Engineer: The target is an antitoxin Xre/MbcA/ParS-like toxin-binding domain-containing protein from Actinomycetota.

Target sequence: MTPAPPPPEGRLLVGPFLTEREFERRVHAPRGSVRDHAFLLRIDGLLSLEPVYPVFQLDGDVVRADMAWLVTLLKKTMSDLDACDWVYRHSDSLAGLTPIEWLNRSLSLEEAARAIPHG

Starting binder: MKKMKIPEEHLPEVFELLEKLFPSDAVRAAFLEFIGASPEDMEEAYEKLLKIMSEEDKKKFVKLVDAFESRLGKPELKKYKEKIKKQ

The predicted pose of the binder on its target:
């Protein structure tokens, strides 16, 4: 399999995306309860005036605890946009898989964490 | 693969306690996989965690299981609290 080349100056932003209210409804969370969490990725200014949340953080109507934990680590050293990009880039340390593919195959969460670039 | 079943309302506290109580990401990741596991996968996750926990980590394991047994609605955690005391 050959990964699609990213734009030279761009980041990979993989949808679908949900608005804050759509995300809250999807996970059955109270209004206003998901904003500004360190364990969620949020993208401002993508397609509208309101922020959006990538769906890859969910499994159905549940926030993925594995991704959420990795997000807390990623956001210590990088922006939400950089973290979204990392999740979809192929990694030699993950046997050529992307972090999202690695997690979807239930491979070691520790190895995914160790693949995070040093800040 | 089965999904980790931890309600998002508890994630901030879970992650905060993991960071506070466990010194390494290896133990933190293994514990998260354990408490998020379905009952049928939990024994395997426990064995992986047990292999890497220090004696200090085992004391913290008991504290964490006590804290989350009722909050996560996982009565099966009680069994592992007893198992680890025999280690």
């Amino acid at each position: 399999m050959t990964p699609a080349p990213p734009p030279p100056e761009g980041r990979l932003l993989v949808g679908p995306f949900l608005t804050e209210r759509e995300f809250e409804r999807r996970v059955h969370a109270p209004r206003g309860s998901v904003r500004d969490h360190a364990f969620l990725l949020r993208i401002d200014g993508l397609l509208s005036l309101e922020p959006v949340y990538p769906v890859f953080q969910l499994d159905g109507d549940v926030v993925r605890a594995d991704m959420a934990w990795l997000v807390t680590l990623l956001k210590k050293t990088m922006s939400d946009l950089d973290a979204c990009d990392w999740v979809y880039r192929h990694s030699d340390s993950l046997a050529g898989l992307t972090p999202i593919e690695w997690l979807n195959r239930s491979l070691s969460l520790e190895e995914a964490a160790r693949a995070i670039p040093h800040g | 693969m089965k999904k980790m079943k931890i309600p998002e309302e508890h994630l901030p506290e879970v992650f905060e306690l993991l960071e506070k109580l466990f010194p390494s990401d290896a133990v933190r990741a293994a514990f998260l996989e354990f408490i998020g596991a379905s009952p049928e996968d939990m024994e395997e996750a426990y064995e992986k965690l047990l292999k890497i926990m220090s004696e200090e980590d085992k004391k913290k394991f008991v504290k964490l299981v006590d804290a989350f047994e009722s909050r996560l609605g996982k009565p099966e955690l009680k069994k592992y609290k007893e198992k680890i005391k025999k280690q």

Analyst: Every structure and outcome here is computed, and none has been measured.

Engineer: Does K2R make this binder stickier to the target in the prediction?

Analyst: No, about equally sticky. The binder's K2 lies in a loop and only grazes the target's S106, and arginine grazes both S106 and N104. Trading one long, positive side chain for another seems to matter little with so light a contact. The starting design stays.

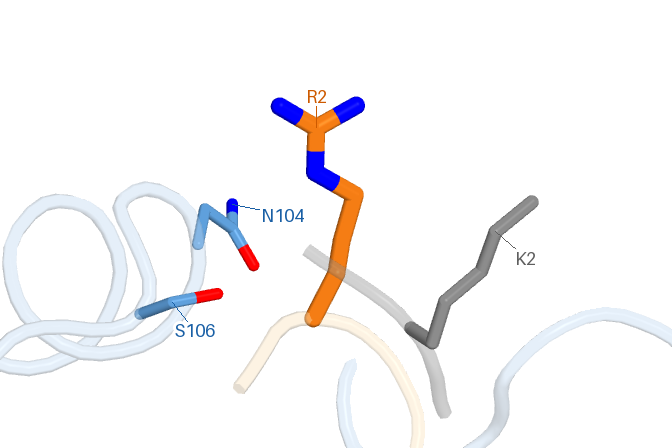
K2R beside the target's N104 and S106, with the old side chain gray, the new one orange and target residues blue. Throughout, dashed lines are the polar contacts of just the one model drawn; the discussion ignores those that don't recur across predictions.

Engineer: True or false: with F15W, the binder is predicted to bind less well than the best design so far.

Analyst: True, far less well. F15, on the binder's first helix, nestles among the target's F39, A68, W69 and T72. With tryptophan, the binder cannot be placed reliably. The larger double ring probably does not fit this mostly hydrophobic site.

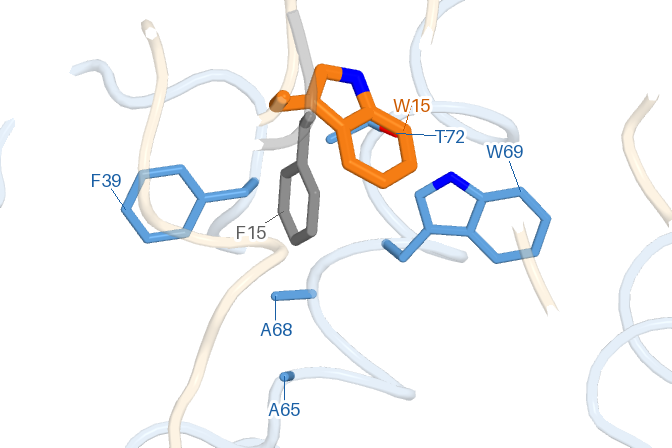
F15W laid onto the earlier design's pose, with the target's F39, A68, W69 and T72.

Engineer: Up, down or flat: predicted binding after A29T?

Analyst: Flat. The binder's A29, on its second helix, rests against the target's W69, L109 and E110. Threonine keeps those contacts and adds a hydrogen bond to W69. Nearby, the salt bridge to the target's K76 passes from the binder's E19 to its D25, while E19 meets W69 and the binder's E33 meets the target's S108. These changes bring no net gain, so alanine stays.

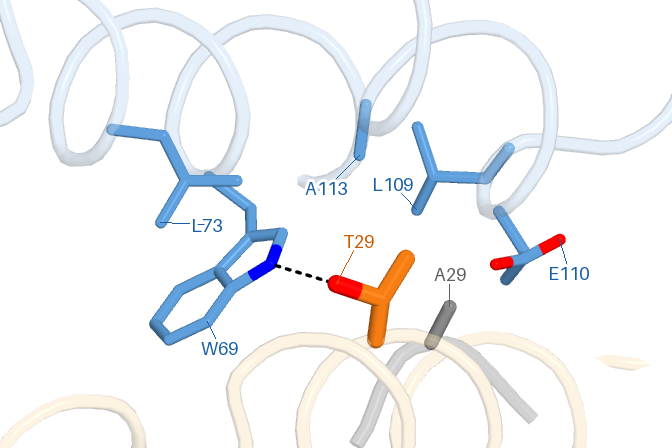
A29T with the target's W69, L109 and E110.

Engineer: Is modelled binding tighter or looser after A26I?

Analyst: Much looser. The binder's A26, also on the second helix, lies against the target's E110, and isoleucine leaves the binding mode uncertain. A spot that accommodates a methyl group may have no room for a bulky, branched side chain.

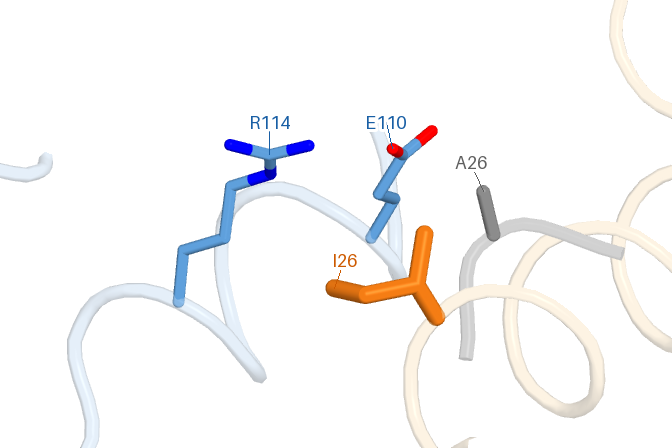
A26I near the target's E110 and R114.

Engineer: Tag the prediction for L32H: better, worse or tie.

Analyst: Worse, by a wide margin. The binder's L32 leans on the target's W69 from the second helix, and no dependable complex emerges with histidine. A polar ring is likely a poor substitute for leucine's greasy surface against that tryptophan.

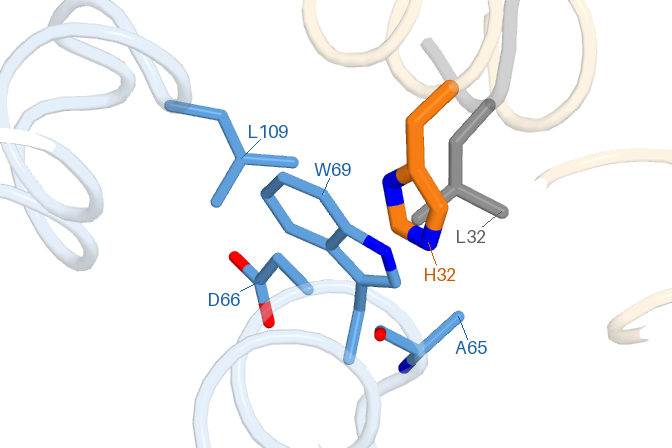
L32H laid onto the earlier design's pose, with the target's W69 and L109.

Engineer: Is E33L expected to make the binder stickier?

Analyst: No, far less sticky. The binder's E33, on the second helix, touches the target's L109 and hydrogen-bonds to its backbone. With leucine, the binder's placement is unclear. Leucine might look a good partner for L109, but its side chain cannot make that hydrogen bond, which may be the costly loss.

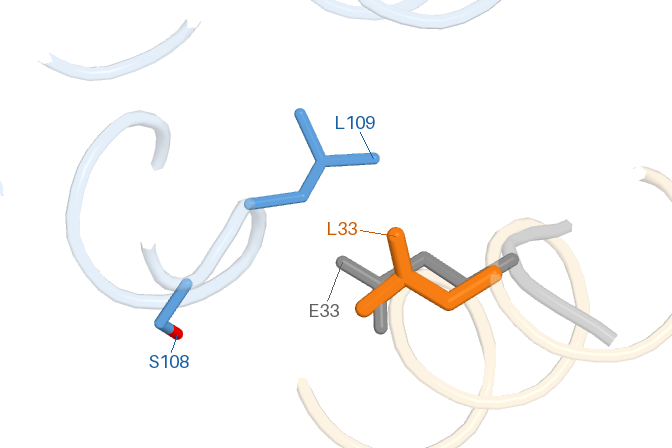
E33L laid onto the earlier design's pose, with the target's S108 and L109.

Engineer: True or false: F15L leaves predicted binding weaker than in the best design so far.

Analyst: True, plainly weaker. Leucine still touches the target's F39, A68 and W69, but no longer reaches T72. It keeps the hydrophobic character, yet apparently fills the site less completely than phenylalanine's flat ring.

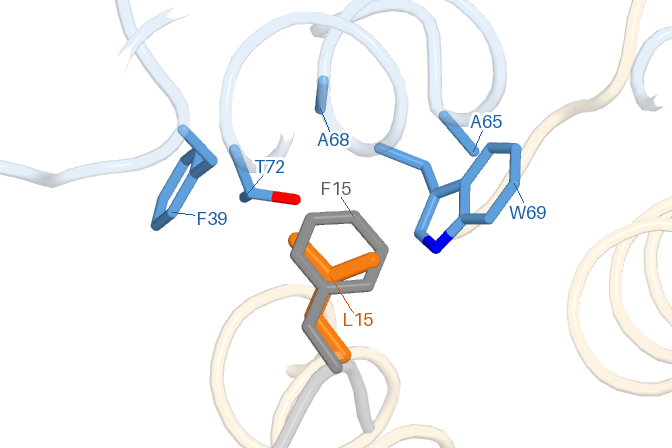
F15L among the target's F39, A68, W69 and T72.

Engineer: Does computed binding go up, go down or stay flat with F15S?

Analyst: Down, steeply, and the complex can no longer be modelled with confidence. Small, polar serine would leave bare much of the target surface that F15 covers. Taken with tryptophan and leucine, this suggests that the site needs both a nonpolar side chain and the right size.

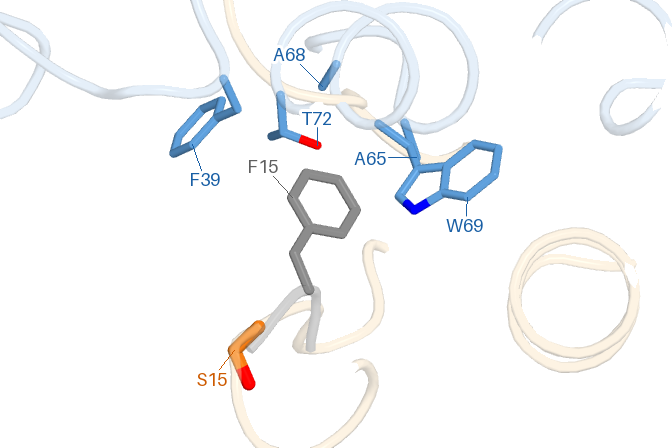
F15S laid onto the earlier design's pose, with the target's F39, A68, W69 and T72.

Engineer: Tighter or looser with E33K, going by the prediction?

Analyst: Far looser, with no trustworthy placement of the binder. Lysine is long like glutamate, but its positive tip donates hydrogen bonds where glutamate's carboxylate accepts them. It presumably cannot take over the bond to the backbone of the target's L109.

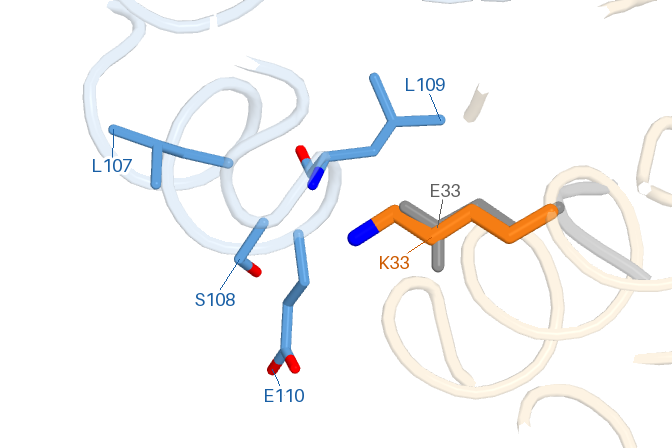
E33K laid onto the earlier design's pose, with the target's S108, L109 and E110.

Engineer: Better, worse or tie: how is A29Y predicted to fare?

Analyst: Much worse, and how the binder would sit is left in doubt. Alanine and threonine both fit against the target's W69, L109 and E110, so tyrosine's ring is probably too large for the gap.

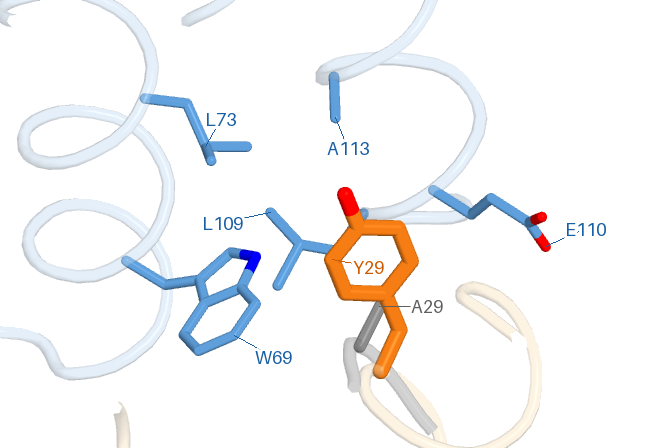
A29Y with the target's W69, L109 and E110.

Engineer: Does E33D give a stickier binder in the model?

Analyst: No, a much less sticky one, again without a reliable complex. Aspartate keeps the negative charge but is one carbon shorter, so it may fall short of the backbone of the target's L109. The substitutions at the binder's position 33 together suggest that both reach and a hydrogen-bond acceptor matter.

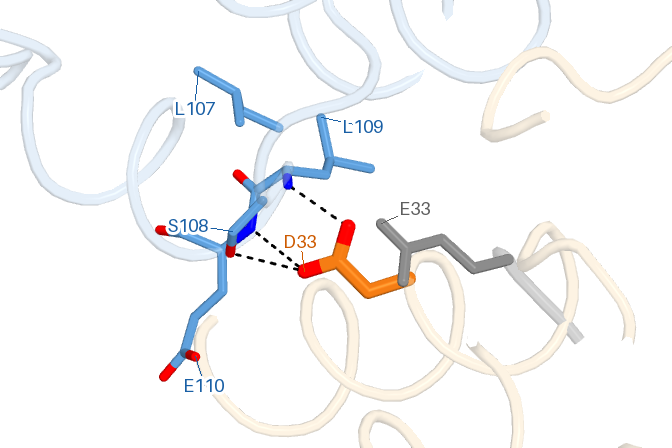
E33D near the target's S108, L109 and E110.

Engineer: True or false: with D25L, the binder is expected to hold the target less well than the best design so far.

Analyst: False; it is predicted to bind far better. The binder's D25, on the second helix, touches only the target's W69. Leucine keeps that contact and extends to A113 and R114, although the binder's R28 comes away from W69. The likely benefit is a hydrophobic side chain covering the tryptophan, the alanine and the arginine's carbon stem. Removing a negative charge near the target's E110 may also help. This becomes the best design so far.

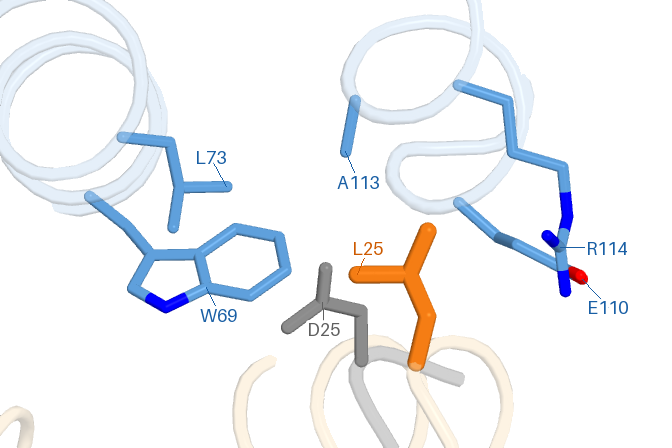
D25L with the target's W69, E110, A113 and R114.

Engineer: With L25 in place, is predicted binding up, down or flat after F15L?

Analyst: Down, and sharply. Leucine again keeps the target's F39, A68 and W69 and loses T72, and this time the binder also shifts on the target. The gain at position 25 does not appear to make the phenylalanine dispensable.

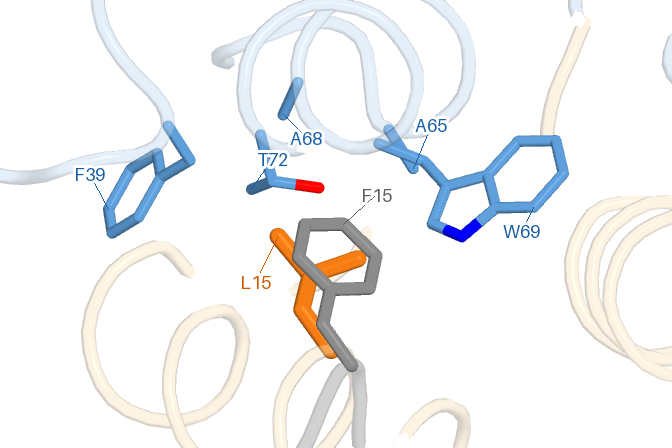
F15L in the design carrying L25, with the target's F39, A68, W69 and T72.

Engineer: Should we expect tighter or looser binding after P12V?

Analyst: Much looser, in the prediction. P12, on the binder's first helix, sits against the target's F39, and with valine the docking becomes uncertain. Both residues are small and nonpolar, so the contacts offer no clear explanation. Proline's rigid ring may help shape this part of the helix.

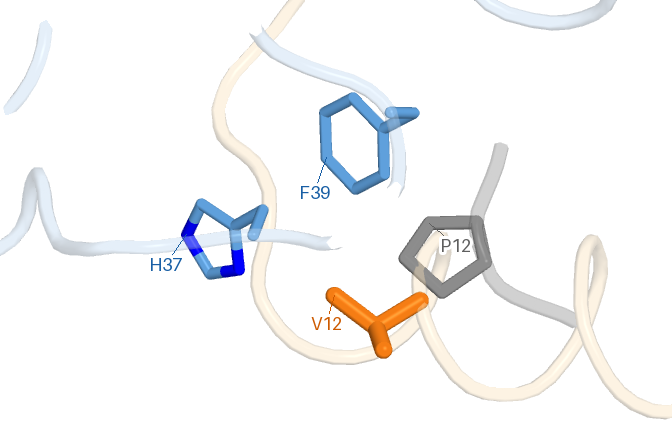
P12V laid beside the target's H37 and F39.

Engineer: Which tag fits the modelled L25Q variant: better, worse or tie?

Analyst: Worse. Glutamine still touches the target's W69 and forms a hydrogen bond to E110, but gives up A113 and R114. As with aspartate, a polar side chain covers less of this patch, and the new bond does not seem to compensate. Leucine stays.

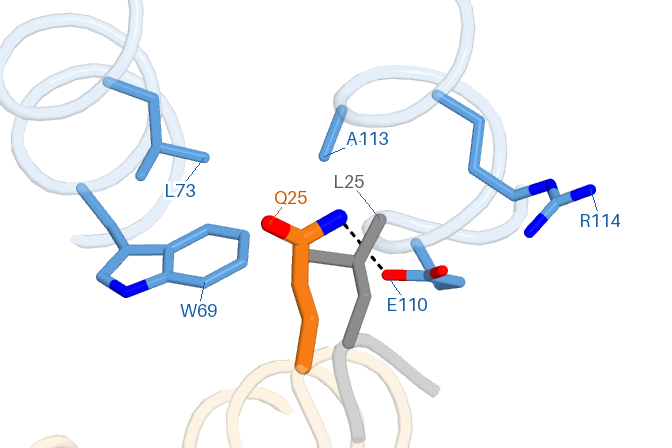
L25Q with the target's W69, E110, A113 and R114.

Engineer: Is the binder predicted to be stickier with E8F?

Analyst: Yes, plainly stickier. E8, on the binder's first helix, meets only the target's V63. Phenylalanine keeps V63 and also reaches the target's A29, S33, V34 and F39. These loop residues form a largely nonpolar surface, which probably suits an aromatic ring better than a charged carboxylate. The best design so far now carries F8 and L25.

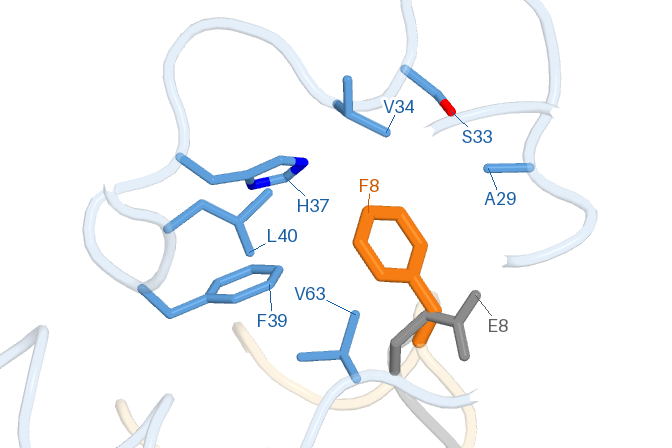
E8F with the target's A29, S33, V34, F39 and V63.

Engineer: True or false: adding P12V to that design lowers its predicted binding.

Analyst: True, it binds less well, though the drop is smaller than before. Valine keeps the contact with the target's F39, while the binder's F8 picks up the target's H37 and its K5 picks up V62. However, the binder's opening loop loses contacts: M1 leaves the target's N104, M4 leaves D66, and K2 loses a backbone hydrogen bond to S106. Proline may therefore help to position that loop, and it stays.

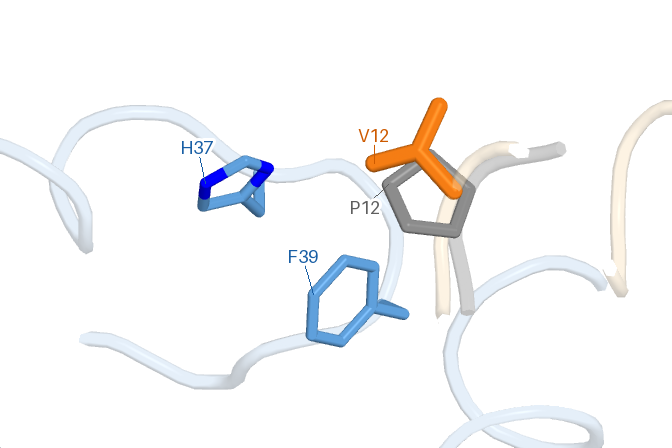
P12V in the design carrying F8, with the target's H37 and F39.

Engineer: Which design comes out best overall?

Analyst: The one carrying D25L and E8F. It is predicted to bind far better than the start, and its interface is modelled with confidence.

Final binder: MKKMKIPFEHLPEVFELLEKLFPSLAVRAAFLEFIGASPEDMEEAYEKLLKIMSEEDKKKFVKLVDAFESRLGKPELKKYKEKIKKQ

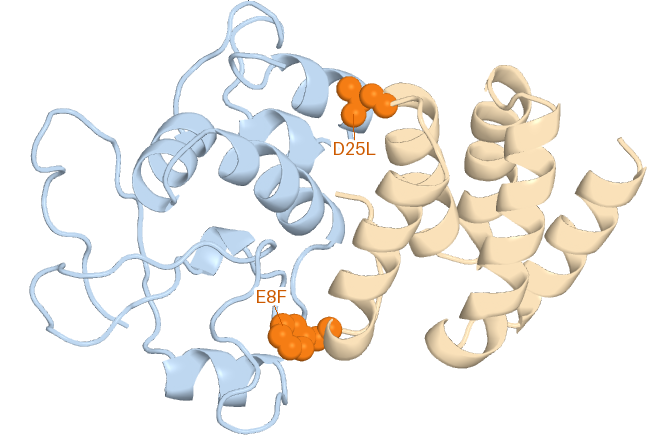
The whole final complex, with the target pale blue, the binder pale orange, and the side chains changed by E8F and D25L as orange spheres.

Engineer: What does this target want from a binder?

Analyst: The predictions favor hydrophobic coverage around the target's F39 and W69. On the binder's first helix, that means phenylalanine at 8 against the target's loops, proline at 12, and phenylalanine at 15 spanning F39 and W69. On the second helix, it means leucines at 25 and 32 against W69, small residues at 26 and 29, and glutamate at 33 to reach the backbone of the target's L109. The binder's opening loop, L11 and E19 also make contacts, but apart from the neutral K2R these are untested.

The predictions disfavor polar side chains at binder positions 15, 25 and 32, bulk at 26 and 29, and valine at 12. Even close substitutes fare poorly at 15 and 33. An added hydrogen bond, as at 25 or 29, brings no predicted gain here, whereas both improvements replace an acidic residue that makes little contact with a hydrophobic one that reaches more of the target.